Q: How does a binder cover a helical surface where methionine, leucine and valine lie among charged side chains? That is the problem posed by this target, a bacterial winged helix-turn-helix transcriptional regulator.

Target sequence: MNGALRELKELRLLEALEEAPEARQVDLARRLGVAVGTVNWLLKRLASKGFIKVKRIGRWRWRYILTPQGMREKARLSMAYVRNSMALYREVRKEAQRLLEDVKLKGYSEILLCGEPGNDLIDVCRLTCLEQGVRPVTGDGEGKLPVLEVRGLQLCLKWPEIASN

Starting minibinder, 91 residues: MTKEEFLKVLEELREATKEARRIAKFSPANQENLAELKRLEQRALDLIKAIHDYFADNPEEKDKEIKKFMFYSLLIIMMNIDRMEAKIANQ

Folding the sequences together gives this model.
């Protein structure tokens, strides 16, 4: 596992522990998309570096407390994530611009924008829509407007059903 | 940093974003103004780091709206850099 991937998993783990300091390792593994053994290894690594403290609160229950040093490490990892993501944001903006040119050529001034809640690429697309003068809307306009869907790291443009002209 | 200094950091980020918009909209498309936009981007990253460090030291003051503000501020500056670069390339 390269250092950038490890740092992303460490960031996600620290975020998860901040939200749920008593989370079970199996639930953390599910959230992070890794094996339980990997979670255990990451927790031991964070503890050995002084970023978390591990406190027994029951027979099979543990509390993972971010130390002040751990909170600062989370901040550092967050900034690294921001920097690493900027190239992706630029590429998504370029693709959105290209798709929106087609939308405008077909005479639309509005577009349905959708994707999973919390996906940063939705906001990249929203700002690009506003930049291009195409109003991004949400809701039940399917079949009436083109749809720009954010699926993972990809954009999908779907045209409304149109009767033959 | 103090709360007062933190609020000044937020205002400075807002001002950097406004200045980036102003330059991209009104200034000539050239390498000097592109460099100024890139300096504003680095300034914004430094201010965002200060905000993250403040919340690390004051976790009870975390605020989802400030997180959004940081994200949008950086995107706006990035978009204006890209727009300046595109104008220069088309000369």
């Amino acid at each position: 596992m390269n250092g950038a991937l490890r740092e992303l998993k460490e960031l996600r783990l620290l975020e998860a522990l901040e939200e749920a300091p008593e989370a079970r390792q199996v639930d953390l593994a599910r959230r992070l998309g890794v094996a339980v053994g990997t979670v255990n290894w990451l927790l031991k690594r964070l503890a050995s570096k002084g970023f978390i403290k591990v406190k027994r609160i029951g027979r099979w229950r543990w509390r993972y407390i971010l130390t002040p040093q751990g909170m600062r490490e989370k901040a550092r990892l967050s900034m690294a994530y921001v920097r690493n993501s900027m190239a992706l944001y630029r590429e998504v903006r370029k693709e959105a611009q290209r798709l929106l040119e087609d939308v405008k050529l077909k005479g639309y001034s509005e577009i349905l924008l959708c994707g999973e809640p919390g996906n940063d690429l939705i906001d990249v697309c929203r700002l690009t829509c506003l930049e291009q003068g195409v109003r991004p809307v949400t809701g039940d306009g399917e079949g009436k407007l083109p749809v720009l869907e954010v699926r993972g790291l990809q954009l999908c443009l779907k045209w409304p059903e149109i009767a033959s002209n | 940093m103090t709360k007062e200094e933190f609020l000044k950091v937020l205002e400075e980020l807002r001002e950097a974003t406004k200045e980036a918009r102003r330059i991209a909209k009104f200034s000539p498309a050239n390498q000097e103004n592109l460099a100024e936009l890139k300096r504003l981007e680095q300034r914004a990253l430094d201010l965002i780091k200060a905000i993250h460090d403040y919340f690390a030291d004051n976790p009870e003051e975390k605020d989802k709206e400030i997180k959004k503000f940081m994200f949008y501020s950086l995107l706006i500056i990035m978009m204006n850099i890209d727009r300046m670069e595109a104008k220069i390339a088309n000369q």

A: It has to bury the greasy groups while leaving the charges with partners or water. The starting binder lays helix 2 across target M71, A75, M79 and M86, and helix 3 against target Y89, L127 and nearby charges. All structures and outcomes here are computed rather than measured.

Q: With that design as the baseline, how does K49P look for binding?

A: Very poor; predicted binding deteriorates sharply. Binder K49, in helix 2, rests against target M79, whereas the proline mutant cannot be placed reliably on the target. Proline lacks the backbone NH that a helix needs, so it probably distorts helix 2.

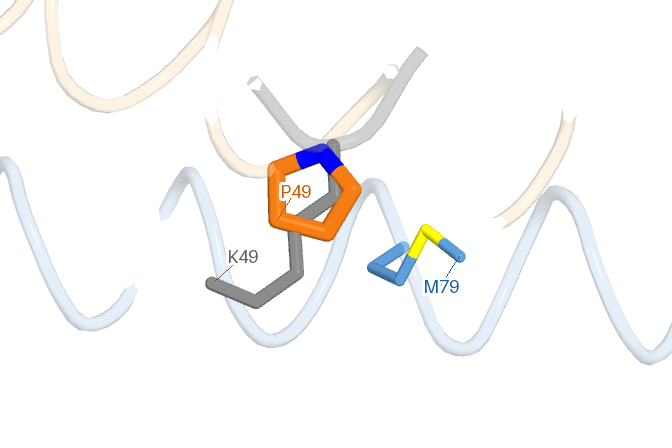
Binder K49P beside target M79, with the old side chain gray, the new one orange and the target's residue blue. The close-ups each come from a single predicted structure, whose polar contacts are dashed; the description keeps to bonds found in a majority of the models.

Q: Does D53S weaken or strengthen the binder's grip?

A: It weakens the predicted grip greatly. Binder D53, in helix 2, only grazes target A75. Serine keeps no lasting contact, while binder L45 picks up target M79. These small shifts don't explain so large a loss.

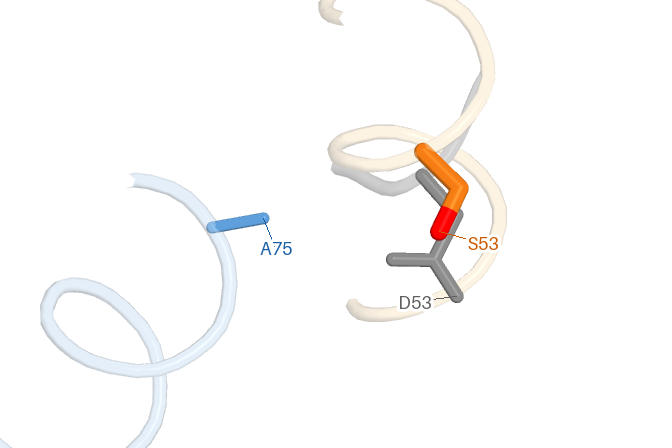
Binder D53S, shown with target A75.

Q: Would Q42E be a stronger or a weaker candidate?

A: Stronger, by prediction. Binder Q42, in helix 2, has no regular partner, but glutamate forms a salt bridge with target R83, and binder L45 settles against that arginine too. The likely benefit is a complementary charge with almost no change in size. Q42E joins the baseline.

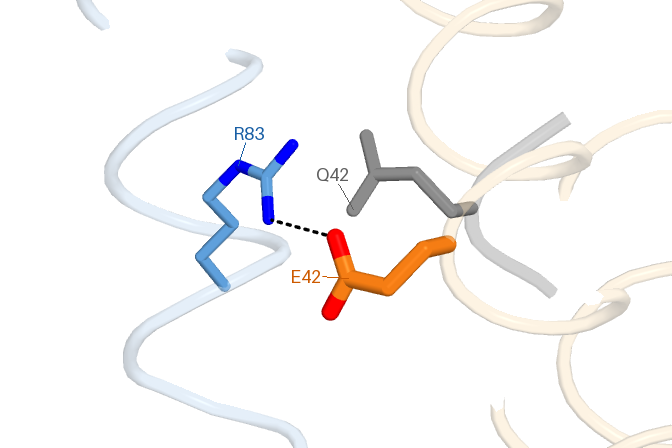
Binder Q42E, shown with target R83.

Q: Does K62E represent an improvement?

A: No, a large predicted regression. Binder K62, in the loop between helices 2 and 3, pairs with target E18, despite sitting near the positive target K74. The mutant has no dependable bound arrangement. Reversing the charge presumably turns attraction to E18 into repulsion.

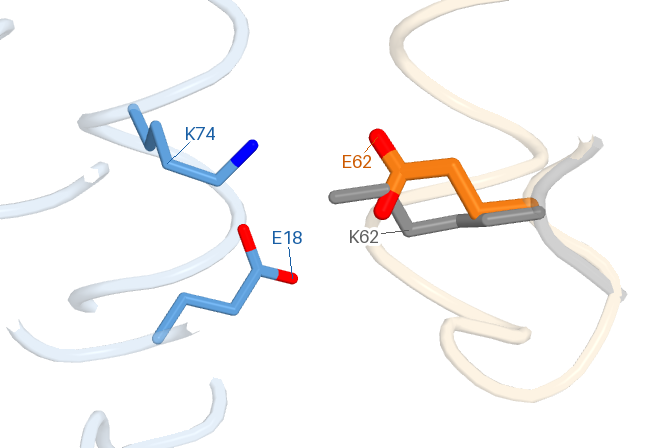
The K62E mutant laid onto the earlier design's pose, with target E18 and K74.

Q: Is Y72H positive, negative or null for affinity?

A: Null, the predictions suggest. Binder Y72, in helix 3, hydrogen-bonds to target D123 and R126. Histidine keeps the bond and the packing with D123 but loses R126, so that second bond appears dispensable here. The baseline keeps tyrosine.

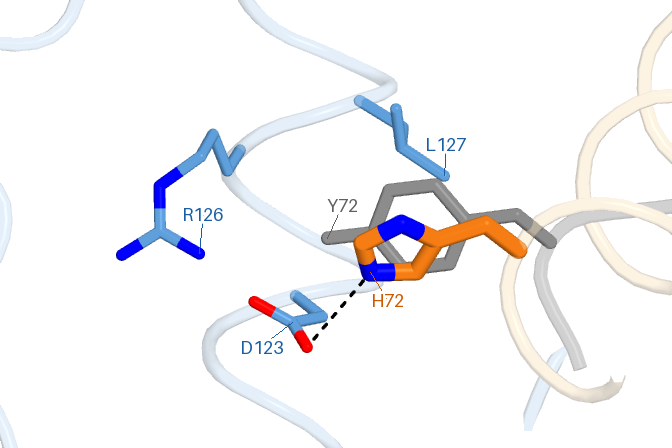
Binder Y72H, shown with target D123, R126 and L127.

Q: Is binding impaired by H52F?

A: Not at all; modelled binding is enhanced. Binder H52, in helix 2, lies against target A75, S78 and M79. Phenylalanine keeps these and reaches target V82, although binder I48 loses touch with target M79. A nonpolar ring plausibly suits this largely greasy patch better than a polar one. The baseline becomes Q42E/H52F.

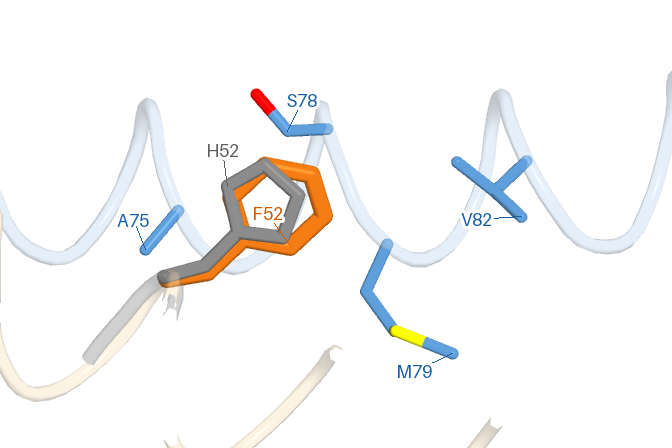
Binder H52F, shown with target A75, S78, M79 and V82.

Q: How does K62R look?

A: Unremarkable, with predicted binding unchanged. Arginine preserves the loop's packing and salt bridge with target E18, and the close approach to target K74 disappears without evident benefit. Taken with K62E, this suggests that positive charge matters more than which residue supplies it. Lysine stays.

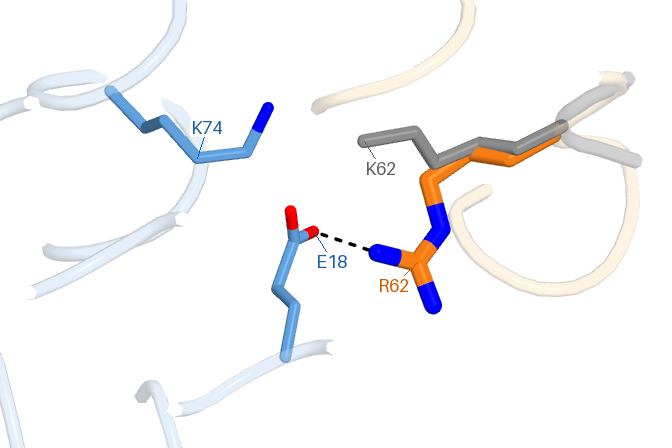
Binder K62R, shown with target E18 and K74.

Q: Does F71I loosen or tighten the grip?

A: Neither; the computed grip is essentially the same. Binder F71, in helix 3, presses against target Y89, D120 and D123, whereas isoleucine only brushes target V82 and D123. Binder Y72 gains contact with target L127, and binder L75 with target D123, which may compensate. The mutation is not carried forward.

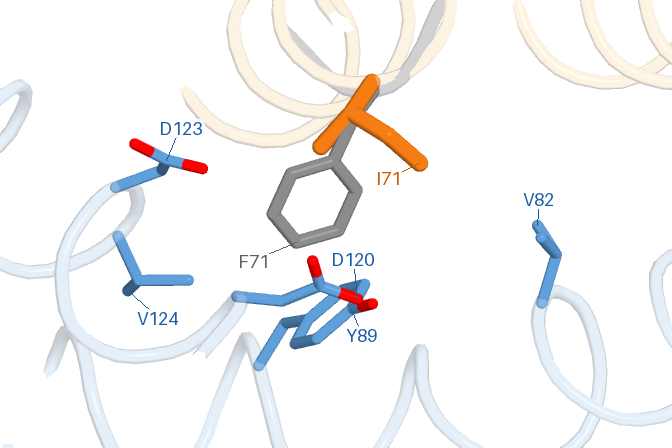
Binder F71I, shown with target V82, Y89, D120, D123 and V124.

Q: Would L74V make a stronger or a weaker candidate?

A: Weaker, as modelled. Both side chains touch target M86 from helix 3, but the mutant loses the hydrogen bond from binder Y72 to target R126 and the contact of binder I76 with target L127. Valine is shorter and branches near the backbone, so it may alter how the helix sits.

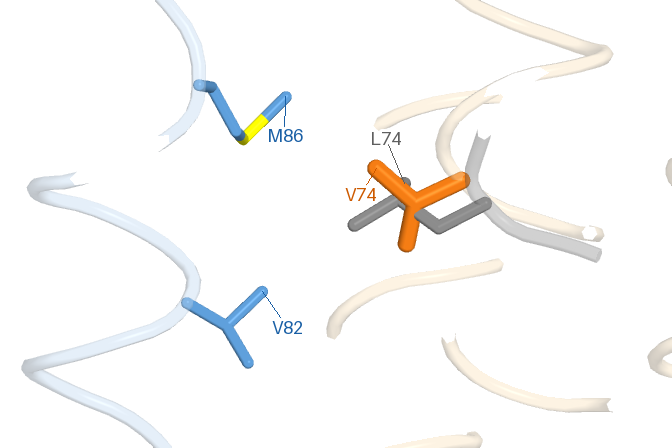
Binder L74V, shown with target V82 and M86.

Q: Is L75R an improvement?

A: No, predicted binding regresses. Binder L75, in helix 3, nestles among target Y89, V124 and L127. Arginine retains Y89 and forms a salt bridge with target D123, but gives up the other two. Binder F71 shifts from target Y89 to V82, and binder E42 and L45 both lose target R83. The new charge pair apparently cannot repay those losses.

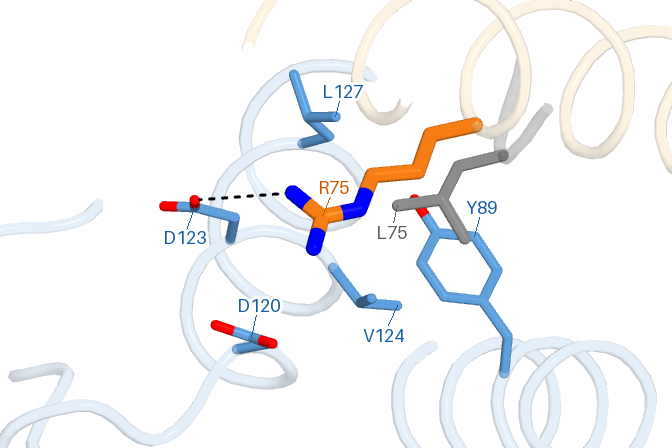
Binder L75R, shown with target Y89, D120, D123, V124 and L127.

Q: How would you rate L45Y for affinity: positive, negative or null?

A: Negative, according to the prediction. Tyrosine meets target M79, R83 and M86 from helix 2, just as leucine does. However, binder E41 loses target M86, binder Y72 its bond to target R126, and binder I76 its contact with target L127. The larger ring may push neighbouring surfaces apart.

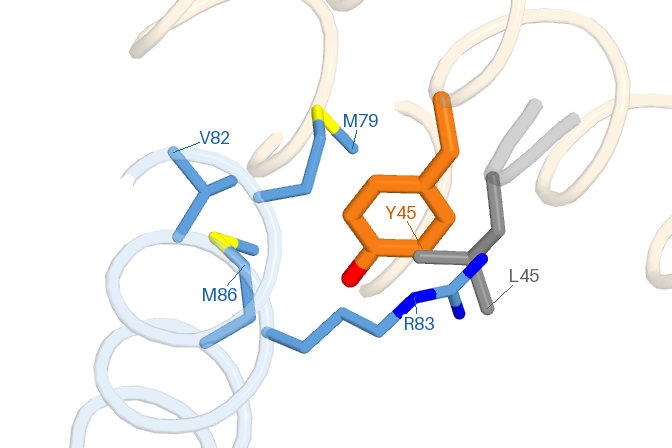
Binder L45Y, shown with target M79, V82, R83 and M86.

Q: Does D57E impair binding?

A: No, binding is expected to be preserved. Binder D57, at the end of helix 2, scarcely reaches target R72, and the longer glutamate makes a salt bridge with it. Competition from water may explain why the pair brings no clear gain. The baseline keeps aspartate.

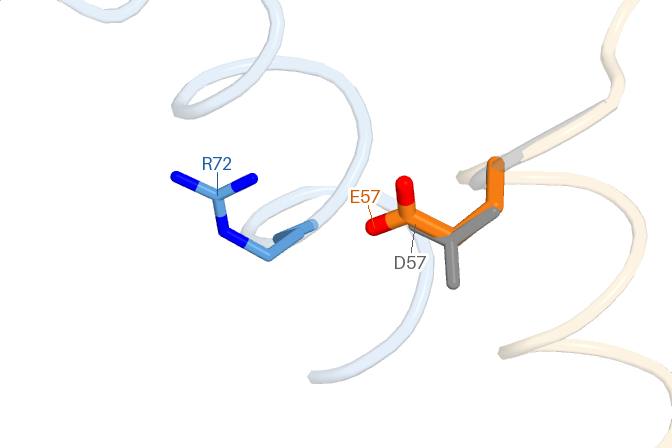
Binder D57E, shown with target R72.

Q: How does F52L look for binding?

A: Much like the baseline, in the predictions. Phenylalanine spans target A75, S78, M79 and V82, while leucine holds only M79, and binder K67 comes near the like-charged target K74. Since leucine does as well with less contact, the advantage over histidine may owe more to nonpolar character than to reaching V82. Phenylalanine stays.

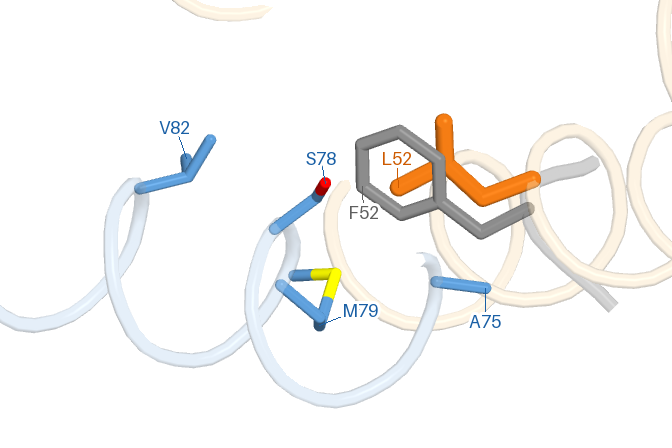
Binder F52L, shown with target A75, S78, M79 and V82.

Q: Does M78W weaken or strengthen the grip?

A: It weakens the modelled grip severely. Binder M78, in helix 3, lies against target M86 and Y89, as does tryptophan, but binder I76 loses target L127. That alone hardly accounts for the size of the drop. Perhaps a rigid, bulky ring fits badly where flexible methionine can adapt.

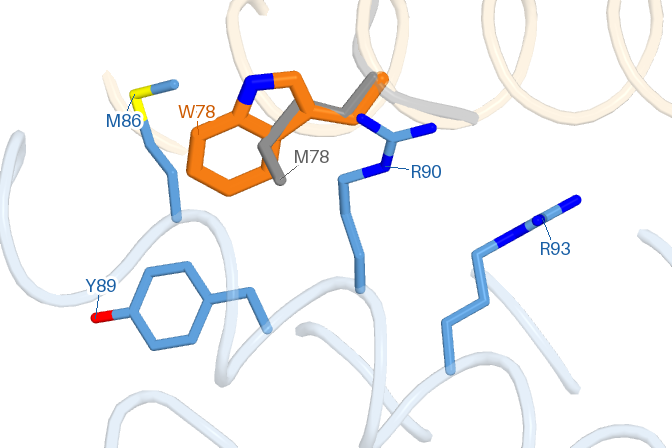
Binder M78W, shown with target M86, Y89, R90 and R93.

Q: Would D53E be a stronger or a weaker candidate?

A: Neither; it is predicted to be equivalent. Glutamate skims target A75 from helix 2, as aspartate does, and is not adopted. Given the loss with serine, negative charge may matter at this position, though no contact shows why.

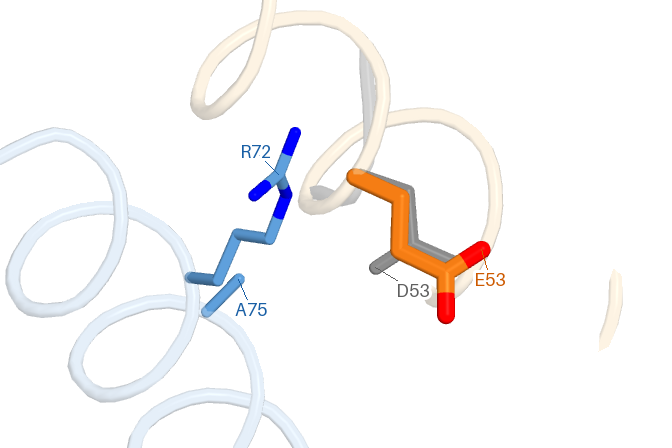
Binder D53E, shown with target R72 and A75.

Q: Which design comes out best overall?

A: Q42E/H52F, which has a confidently modelled interface and is predicted to bind far better than the start.

Its sequence: MTKEEFLKVLEELREATKEARRIAKFSPANQENLAELKRLEERALDLIKAIFDYFADNPEEKDKEIKKFMFYSLLIIMMNIDRMEAKIANQ

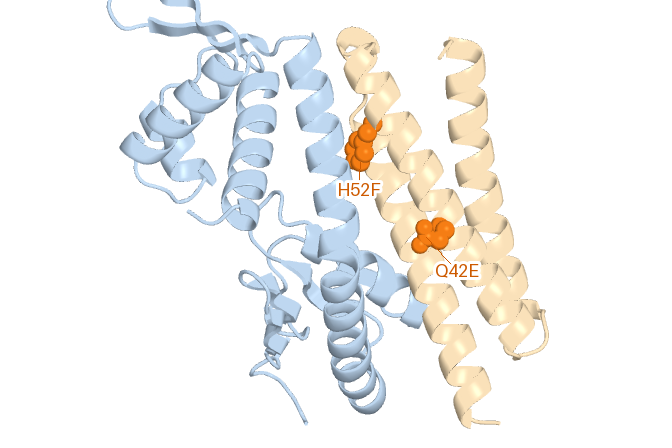
The whole final complex, with the target pale blue, the binder pale orange and the Q42E/H52F side chains as orange spheres.

Q: What does this target want from a binder?

A: On helix 2, the predictions favor glutamate at 42 for target R83, phenylalanine or leucine at 52 for the patch around target M79, and leucine over tyrosine at 45. An acid is preferred at 53, for unclear reasons. Loop position 62 does well with lysine or arginine facing target E18.

On helix 3, they favor keeping leucines at 74 and 75 and methionine at 78, which together cover target M86, Y89, V124 and L127. Binder positions 71 and 72 tolerate isoleucine and histidine, respectively. Binder D82 pairs with target R90 and R93, and binder R83 with target E131, though no mutant tests those pairs.

The predictions argue against proline within helix 2, serine at 53, a negative charge at 62, a shorter branched side chain at 74, arginine in the greasy site at 75, and bulky rings at 45 or 78.